Nanobody mutations against the damage-inducible protein CinA

This site on the damage-inducible protein CinA, from Actinomycetaceae, is mostly helix and loop, with acidic, basic and nonpolar side chains close together. A binder has to displace water from this mixed surface while compensating the polar groups it buries.

Target sequence, possibly one domain of the protein: MSCEEVSCAELINLLEAHKKTIAVAESLTGGLLAAAFVEVPGASHVFRGGVCTYATDTKHSVLGVSERRLAATGPVDPEVAKQMAMGVRSLMDSDFALSTTGVAGPGPSDGHPAGTVFVACAWNGGSTSRQLNLSGERDQVRAGAVCGALALLSDLLKTELLASAR

Starting nanobody: QVQLVESGGALVQPGGSLRLSCAASGFTFSTYAMRWYRQAPGKEREWVAGIVPGEGDTSYEDSVEGRFTISRDDARNTVYLQMNSLKPEDTAVYYCAAVDVRTGNYEPSYWGQGTQVTVSS

All structures and outcomes here are computed predictions, unverified by experiment. Numbering runs sequentially along each chain rather than by an antibody scheme. Each design is compared with the parent, the best design so far, and its mutations carry forward only if it becomes the new parent.

Design 1 makes p.Val52Thr and p.Gly54Glu in CDR2. Val52 rests against target Arg68, and Gly54 has no steady contact. Built into the parent, the mutations are predicted to tighten binding, and this becomes the new parent. Thr52 keeps the packing, while Glu54 only grazes Arg68. A more polar, acidic loop probably suits the arginine, though neither mutation can be credited alone.

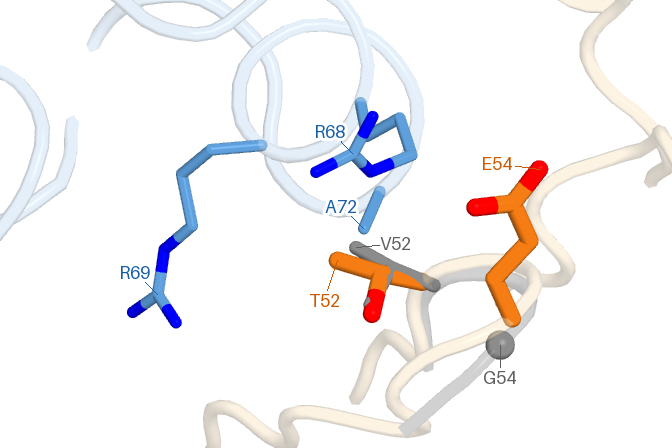
Close-up of p.Val52Thr and p.Gly54Glu, the old binder laid onto the new pose, with old side chains gray, new ones orange and target Arg68, Arg69 and Ala72 blue. Each close-up shows one of several predicted models, with close polar atoms joined by dashes; the description keeps to bonds found in a majority of the models.

Design 2 makes p.Glu55Asp in CDR2 and p.Gly104Arg in CDR3. Glu55 lies against target Arg68 and forms a salt bridge with it; Gly104 brushes target Asp57 and Glu67. If both are introduced, binding is expected to improve, and both carry forward. Asp55 retains the bridge, Arg104 lightly touches target Asp57, and the binder's own Asp57 gains a salt bridge to target Arg69. The shorter acid may seat CDR2 better, or the added positive charge may suit the target's nearby acids.

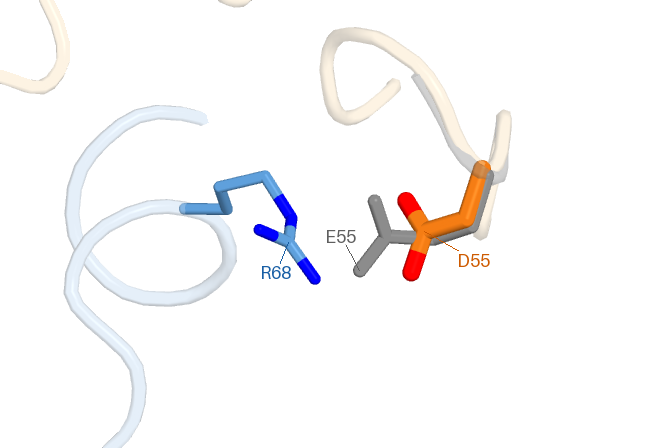
Close-up of p.Glu55Asp with target Arg68.

Design 3 makes p.Asp55Trp in CDR2 and p.Val101Leu in CDR3. Asp55 pairs with target Arg68, and Val101 sits against target Glu67, Arg68 and Ala71. The modelled interaction suffers badly. No reliable pose emerges, so lost charge pairing and excess bulk are only possible explanations.

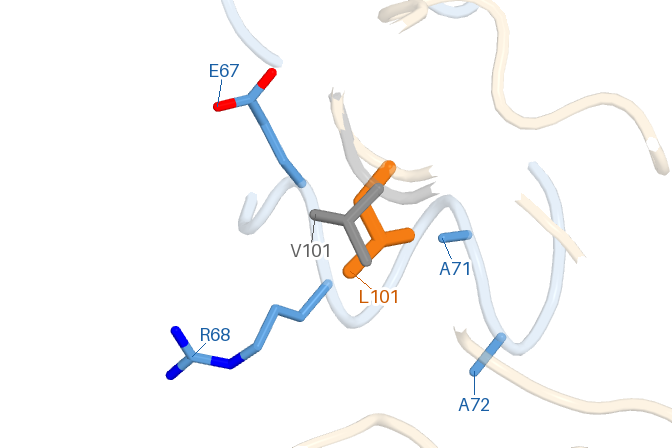
The p.Val101Leu mutation laid onto the parent's pose, with target Glu67, Arg68 and Ala71.

Design 4 makes p.Ser59Arg in CDR2 and p.Val99Tyr in CDR3. Ser59 hydrogen-bonds to target Arg69 and Asp77, and Val99 touches target Ala71. With these in place, the nanobody is predicted to bind worse. Arg59 forms a salt bridge with Asp77 and reaches target Thr73 and Pro78, but brings its positive charge close to Arg69. Tyr99 still meets Ala71, while binder Tyr106 loses its hold on target Glu67. Charge repulsion or a disturbed CDR3 could be responsible.

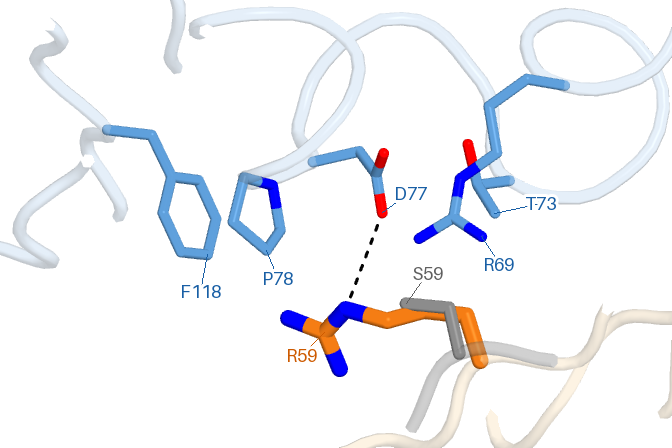
Close-up of p.Ser59Arg with target Arg69, Thr73, Asp77 and Pro78.

Design 5 makes p.Ala33Leu in CDR1 and p.Glu54Gly in CDR2. Ala33 fits against target Ala71 and Ala72, and in this parent Glu54 has a salt bridge to target Arg68. Placed in the parent, the mutations greatly loosen predicted binding. The binder cannot be placed with confidence. Leucine may crowd the alanines, and glycine removes a counter-charge for Arg68.

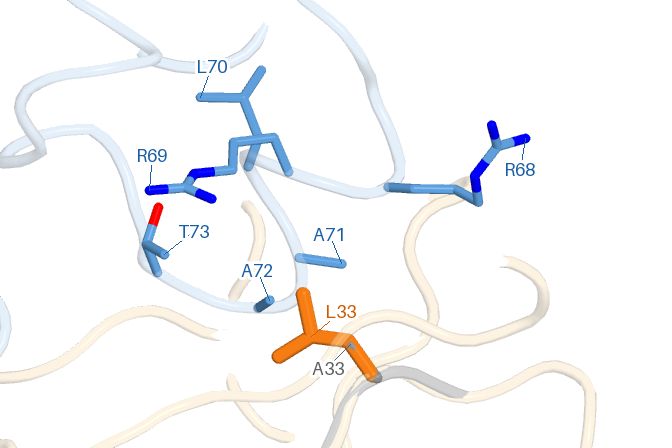
The p.Ala33Leu mutation laid onto the parent's pose, with target Arg68 through Thr73.

Design 6 makes p.Gly50Ile and p.Ser59Arg, both in CDR2. Gly50 just reaches target Ala72, and Ser59 links target Arg69 and Asp77. If these are introduced, binding is expected to weaken sharply. The pose is uncertain. Arg59 may again repel Arg69, and a branched side chain may not fit where glycine sits.

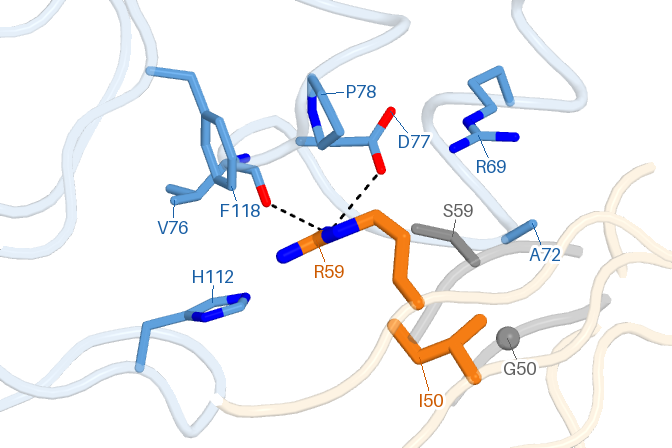
Close-up of p.Ser59Arg and p.Gly50Ile with target Arg69, Ala72 and Asp77.

Design 7 makes p.Ala33Tyr and p.Val101Trp. Ala33 contacts target Ala71 and Ala72; Val101 contacts target Glu67, Arg68 and Ala71. The computed interaction suffers heavily. Tyr33 lies on Arg68 and Ala71, and Trp101 finds no steady partner. Binder Trp47 loses its packing with target Gly111 and His112, and binder Pro53 leaves Arg68, while framework Tyr37 and Glu44 pick up target Gly111 and Pro113, respectively. Such widespread changes suggest that the added bulk shifts the whole nanobody.

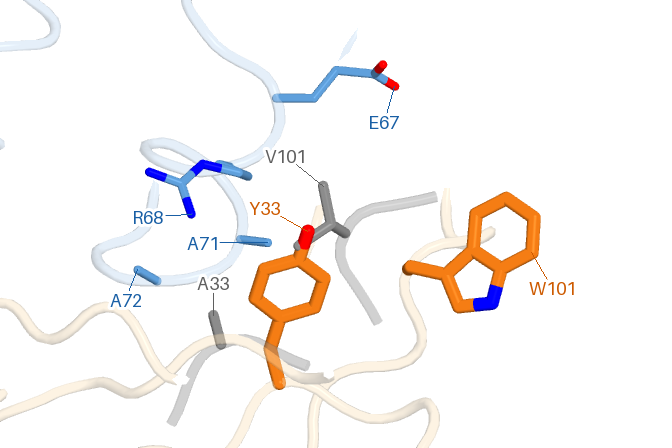
Close-up of p.Ala33Tyr and p.Val101Trp with target Glu67, Arg68, Ala71 and Ala72.

Design 8 makes p.Val101Pro and p.Asn105Thr in CDR3. Val101 rests on target Glu67, Arg68 and Ala71, and Asn105 has no lasting contact. With this pair in place, the nanobody is predicted to bind better and becomes the parent. Pro101 keeps Glu67 and Ala71 but not Arg68, and Thr105 stays off the target. The contacts do not explain the gain; proline may stiffen the loop in a useful shape.

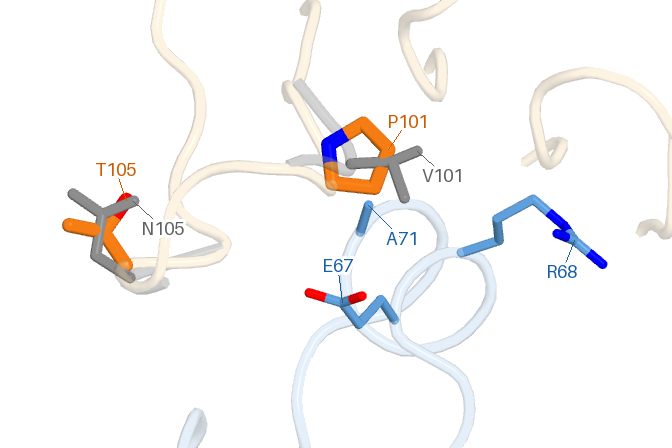
Close-up of p.Val101Pro and p.Asn105Thr with target Glu67, Arg68 and Ala71.

Design 9 makes p.Ile51Phe in CDR2 and p.Arg104Ile in CDR3. Ile51 skims target Ala72, and Arg104 now leans on target Asp57. Built into the parent, the mutations loosen modelled binding substantially. Both new residues keep those contacts, but binder Asp57 loses its bridge to target Arg69, Ser59 its hydrogen bond to target Asp77, and Pro101 its packing with target Glu67. Phenylalanine may distort CDR2, and isoleucine gives up a positive charge beside an acid.

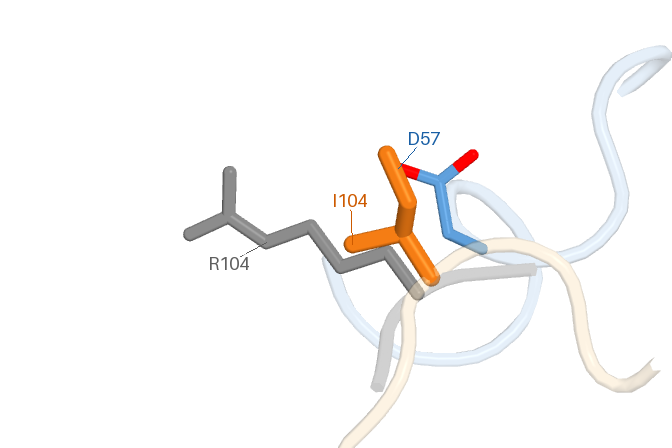
Close-up of p.Arg104Ile with target Asp57.

Design 10 makes p.Ser59Asp in CDR2 and p.Tyr106Ile in CDR3. Ser59 hydrogen-bonds to target Arg69 and Asp77. Tyr106 covers target Thr56, Asp57, Glu67, Leu70 and Ala71 and hydrogen-bonds to Glu67. If both mutations go in, binding is expected to become much weaker. Asp59 gains a salt bridge to Arg69 but sits near the like-charged Asp77. Ile106 keeps most of the packing but loses Glu67 entirely. Either cost might outweigh the new bridge.

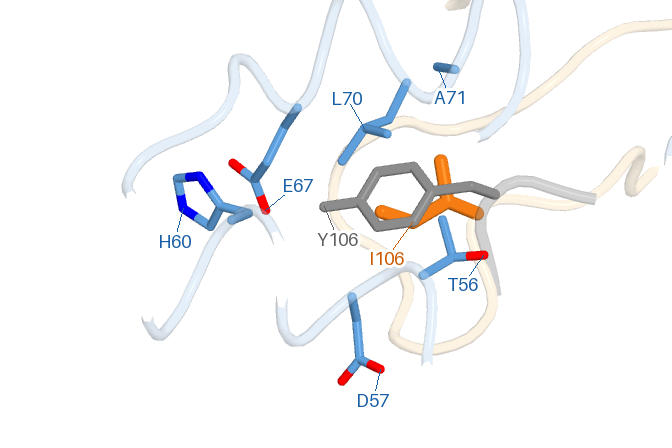
Close-up of p.Tyr106Ile with target Thr56, Asp57, Glu67, Leu70 and Ala71.

Design 11 makes p.Asp55Ser and p.Arg104Glu. Asp55 pairs with target Arg68, and Arg104 lies against target Asp57. The predicted interaction suffers severely, and no dependable pose is found. Electrostatics offers a likely reason, since one mutation removes an acid facing a base and the other puts an acid beside an acid.

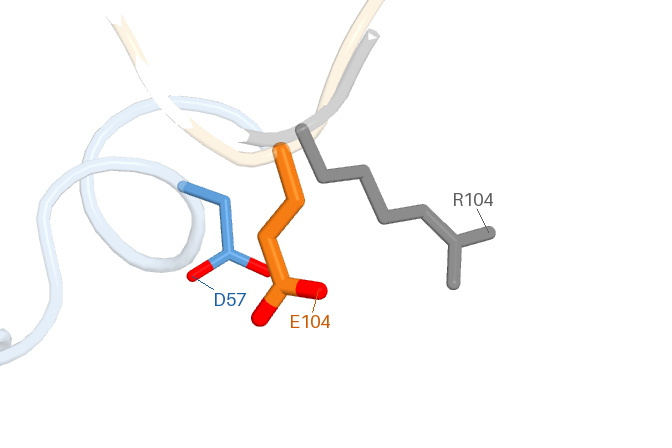
The p.Arg104Glu mutation laid onto the parent's pose, with target Asp57.

Design 12 makes p.Arg35Tyr in CDR1 and p.Glu54Asp in CDR2. Arg35 hydrogen-bonds to the backbone of target Leu70, Ala71 and Ala72, and Glu54 bridges to target Arg68. With these in place, the nanobody is predicted to bind far worse. Its position on the target is unresolved. Tyrosine probably cannot replace the spread of hydrogen-bond donors that arginine offers, and the shorter acid may fall short of Arg68.

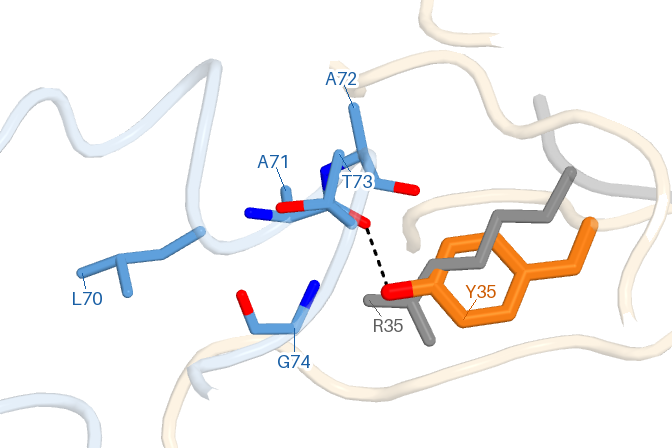
Close-up of p.Arg35Tyr with target Leu70 through Gly74.

Design 13 makes p.Pro53Phe in CDR2 and the reversion p.Pro101Val in CDR3. Pro53 touches target Arg68, and Pro101 touches target Glu67 and Ala71. Added to the parent, the mutations loosen predicted binding. Phe53 still meets Arg68, while Val101 keeps only Glu67. Removing the prolines may make both loops more flexible, though their separate effects are unknown.

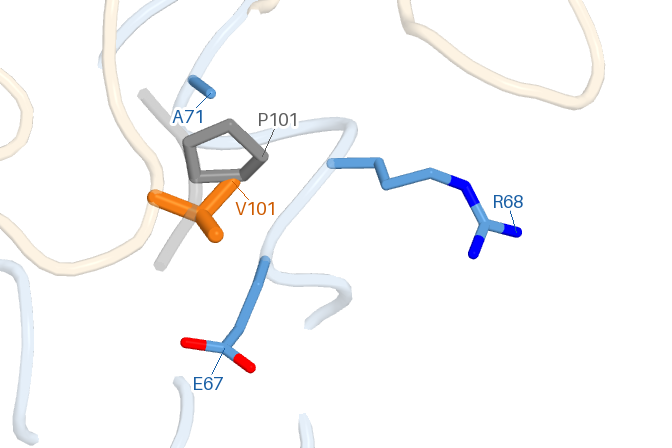
Close-up of p.Pro101Val with target Glu67, Arg68 and Ala71.

Design 14 makes p.Pro53Asp and p.Asp55Asn. Both old residues engage target Arg68, Pro53 by packing and Asp55 by a salt bridge. If the two are introduced, binding is expected to weaken greatly. Asp53 hardly reaches Arg68 and Asn55 disengages, although Glu54 now rests against that arginine. Binder Asp57 also loses its bridge to target Arg69, and Pro101 leaves target Glu67. The loop's net charge is unchanged, so acid placement or loop shape probably matters.

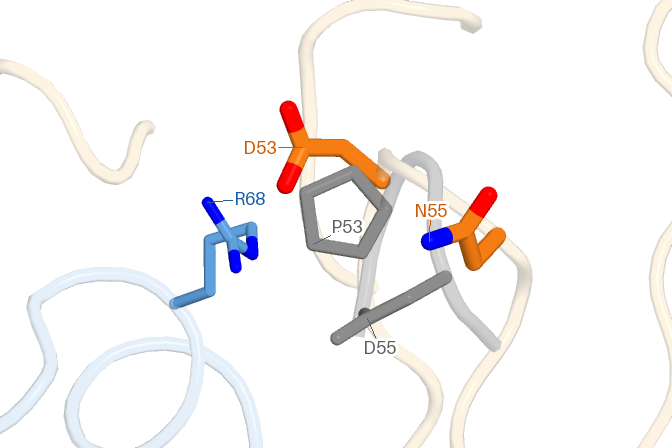
Close-up of p.Pro53Asp and p.Asp55Asn with target Arg68.

Design 15 makes p.Ala33Ser and p.Arg35Trp in CDR1. Ala33 sits on target Ala71 and Ala72, and Arg35 holds the target backbone from Leu70 to Ala72. The modelled interaction suffers badly, leaving no trustworthy pose. A rigid indole is unlikely to reproduce the arginine's hydrogen bonds, and serine's hydroxyl may be poorly suited to the alanine patch.

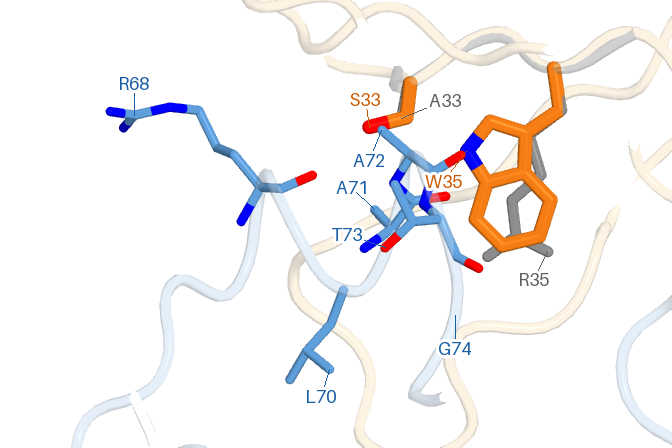
The p.Arg35Trp and p.Ala33Ser mutations laid onto the parent's pose, with target Leu70, Ala71 and Ala72.

Design 16 makes p.Val99Tyr and p.Arg104Asn in CDR3. Val99 contacts target Ala71, and Arg104 contacts target Asp57. With both in place, the nanobody is predicted to bind much worse. Its contacts cannot be read reliably. Tyrosine may disturb the loop, as suspected in design 4, and asparagine lacks the charge to complement target Asp57.

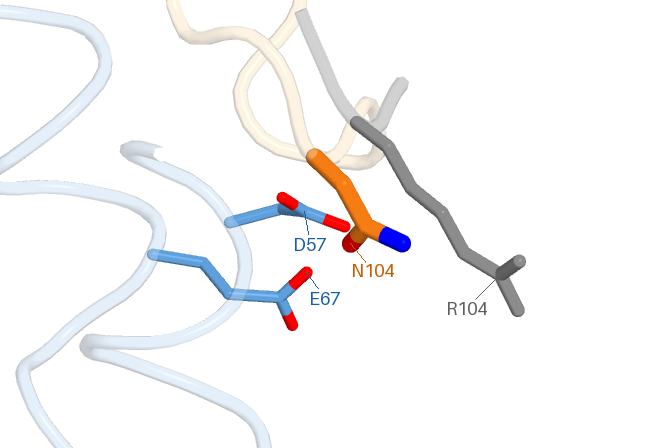
The p.Arg104Asn mutation laid onto the parent's pose, with target Asp57 and Glu67.

The best overall is design 8, carrying p.Val52Thr, p.Gly54Glu, p.Glu55Asp, p.Val101Pro, p.Gly104Arg and p.Asn105Thr. Its interface is modelled with confidence, and it is predicted to bind far better than the starting nanobody.

Final sequence: QVQLVESGGALVQPGGSLRLSCAASGFTFSTYAMRWYRQAPGKEREWVAGITPEDGDTSYEDSVEGRFTISRDDARNTVYLQMNSLKPEDTAVYYCAAVDPRTRTYEPSYWGQGTQVTVSS

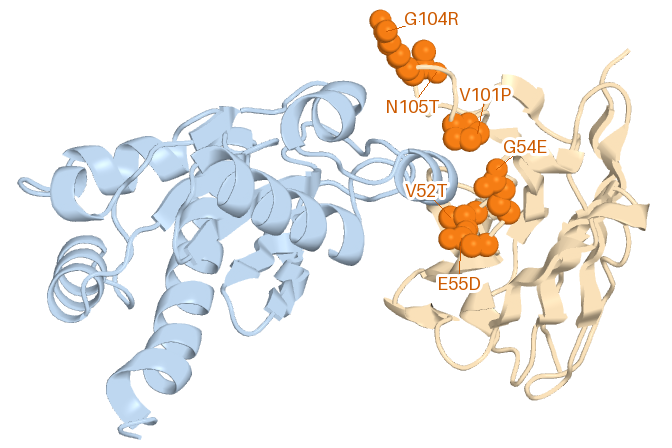
The whole final complex, with the target pale blue, the binder pale orange and side chains that differ from the start as orange spheres.

The predictions favor an acidic CDR2 facing the target's arginines: binder Glu54 and Asp55 pair with Arg68, Thr52 and Pro53 pack beside them, and binder Asp57 pairs with Arg69. They favor small, neutral Ser59 between the opposite charges of target Arg69 and Asp77. Around target Ala71 they favor compact Ala33, Val99 and Pro101, with Arg35 donating hydrogen bonds to the backbone at the end of the helix. In CDR3 they favor basic Arg104 near target Asp57, and Tyr106 for broad packing and a hydrogen bond to target Glu67. Framework Glu44 and Trp47, never varied, contact the target loop from Pro108 to His112.

Because every mutation comes with a partner, preferences at single positions remain inferences. With that caution, the predictions disfavor bulky residues around the alanine patch, either charge at binder position 59, aromatic replacements for Arg35, and loss of the CDR2 acids or of the positive charge at position 104.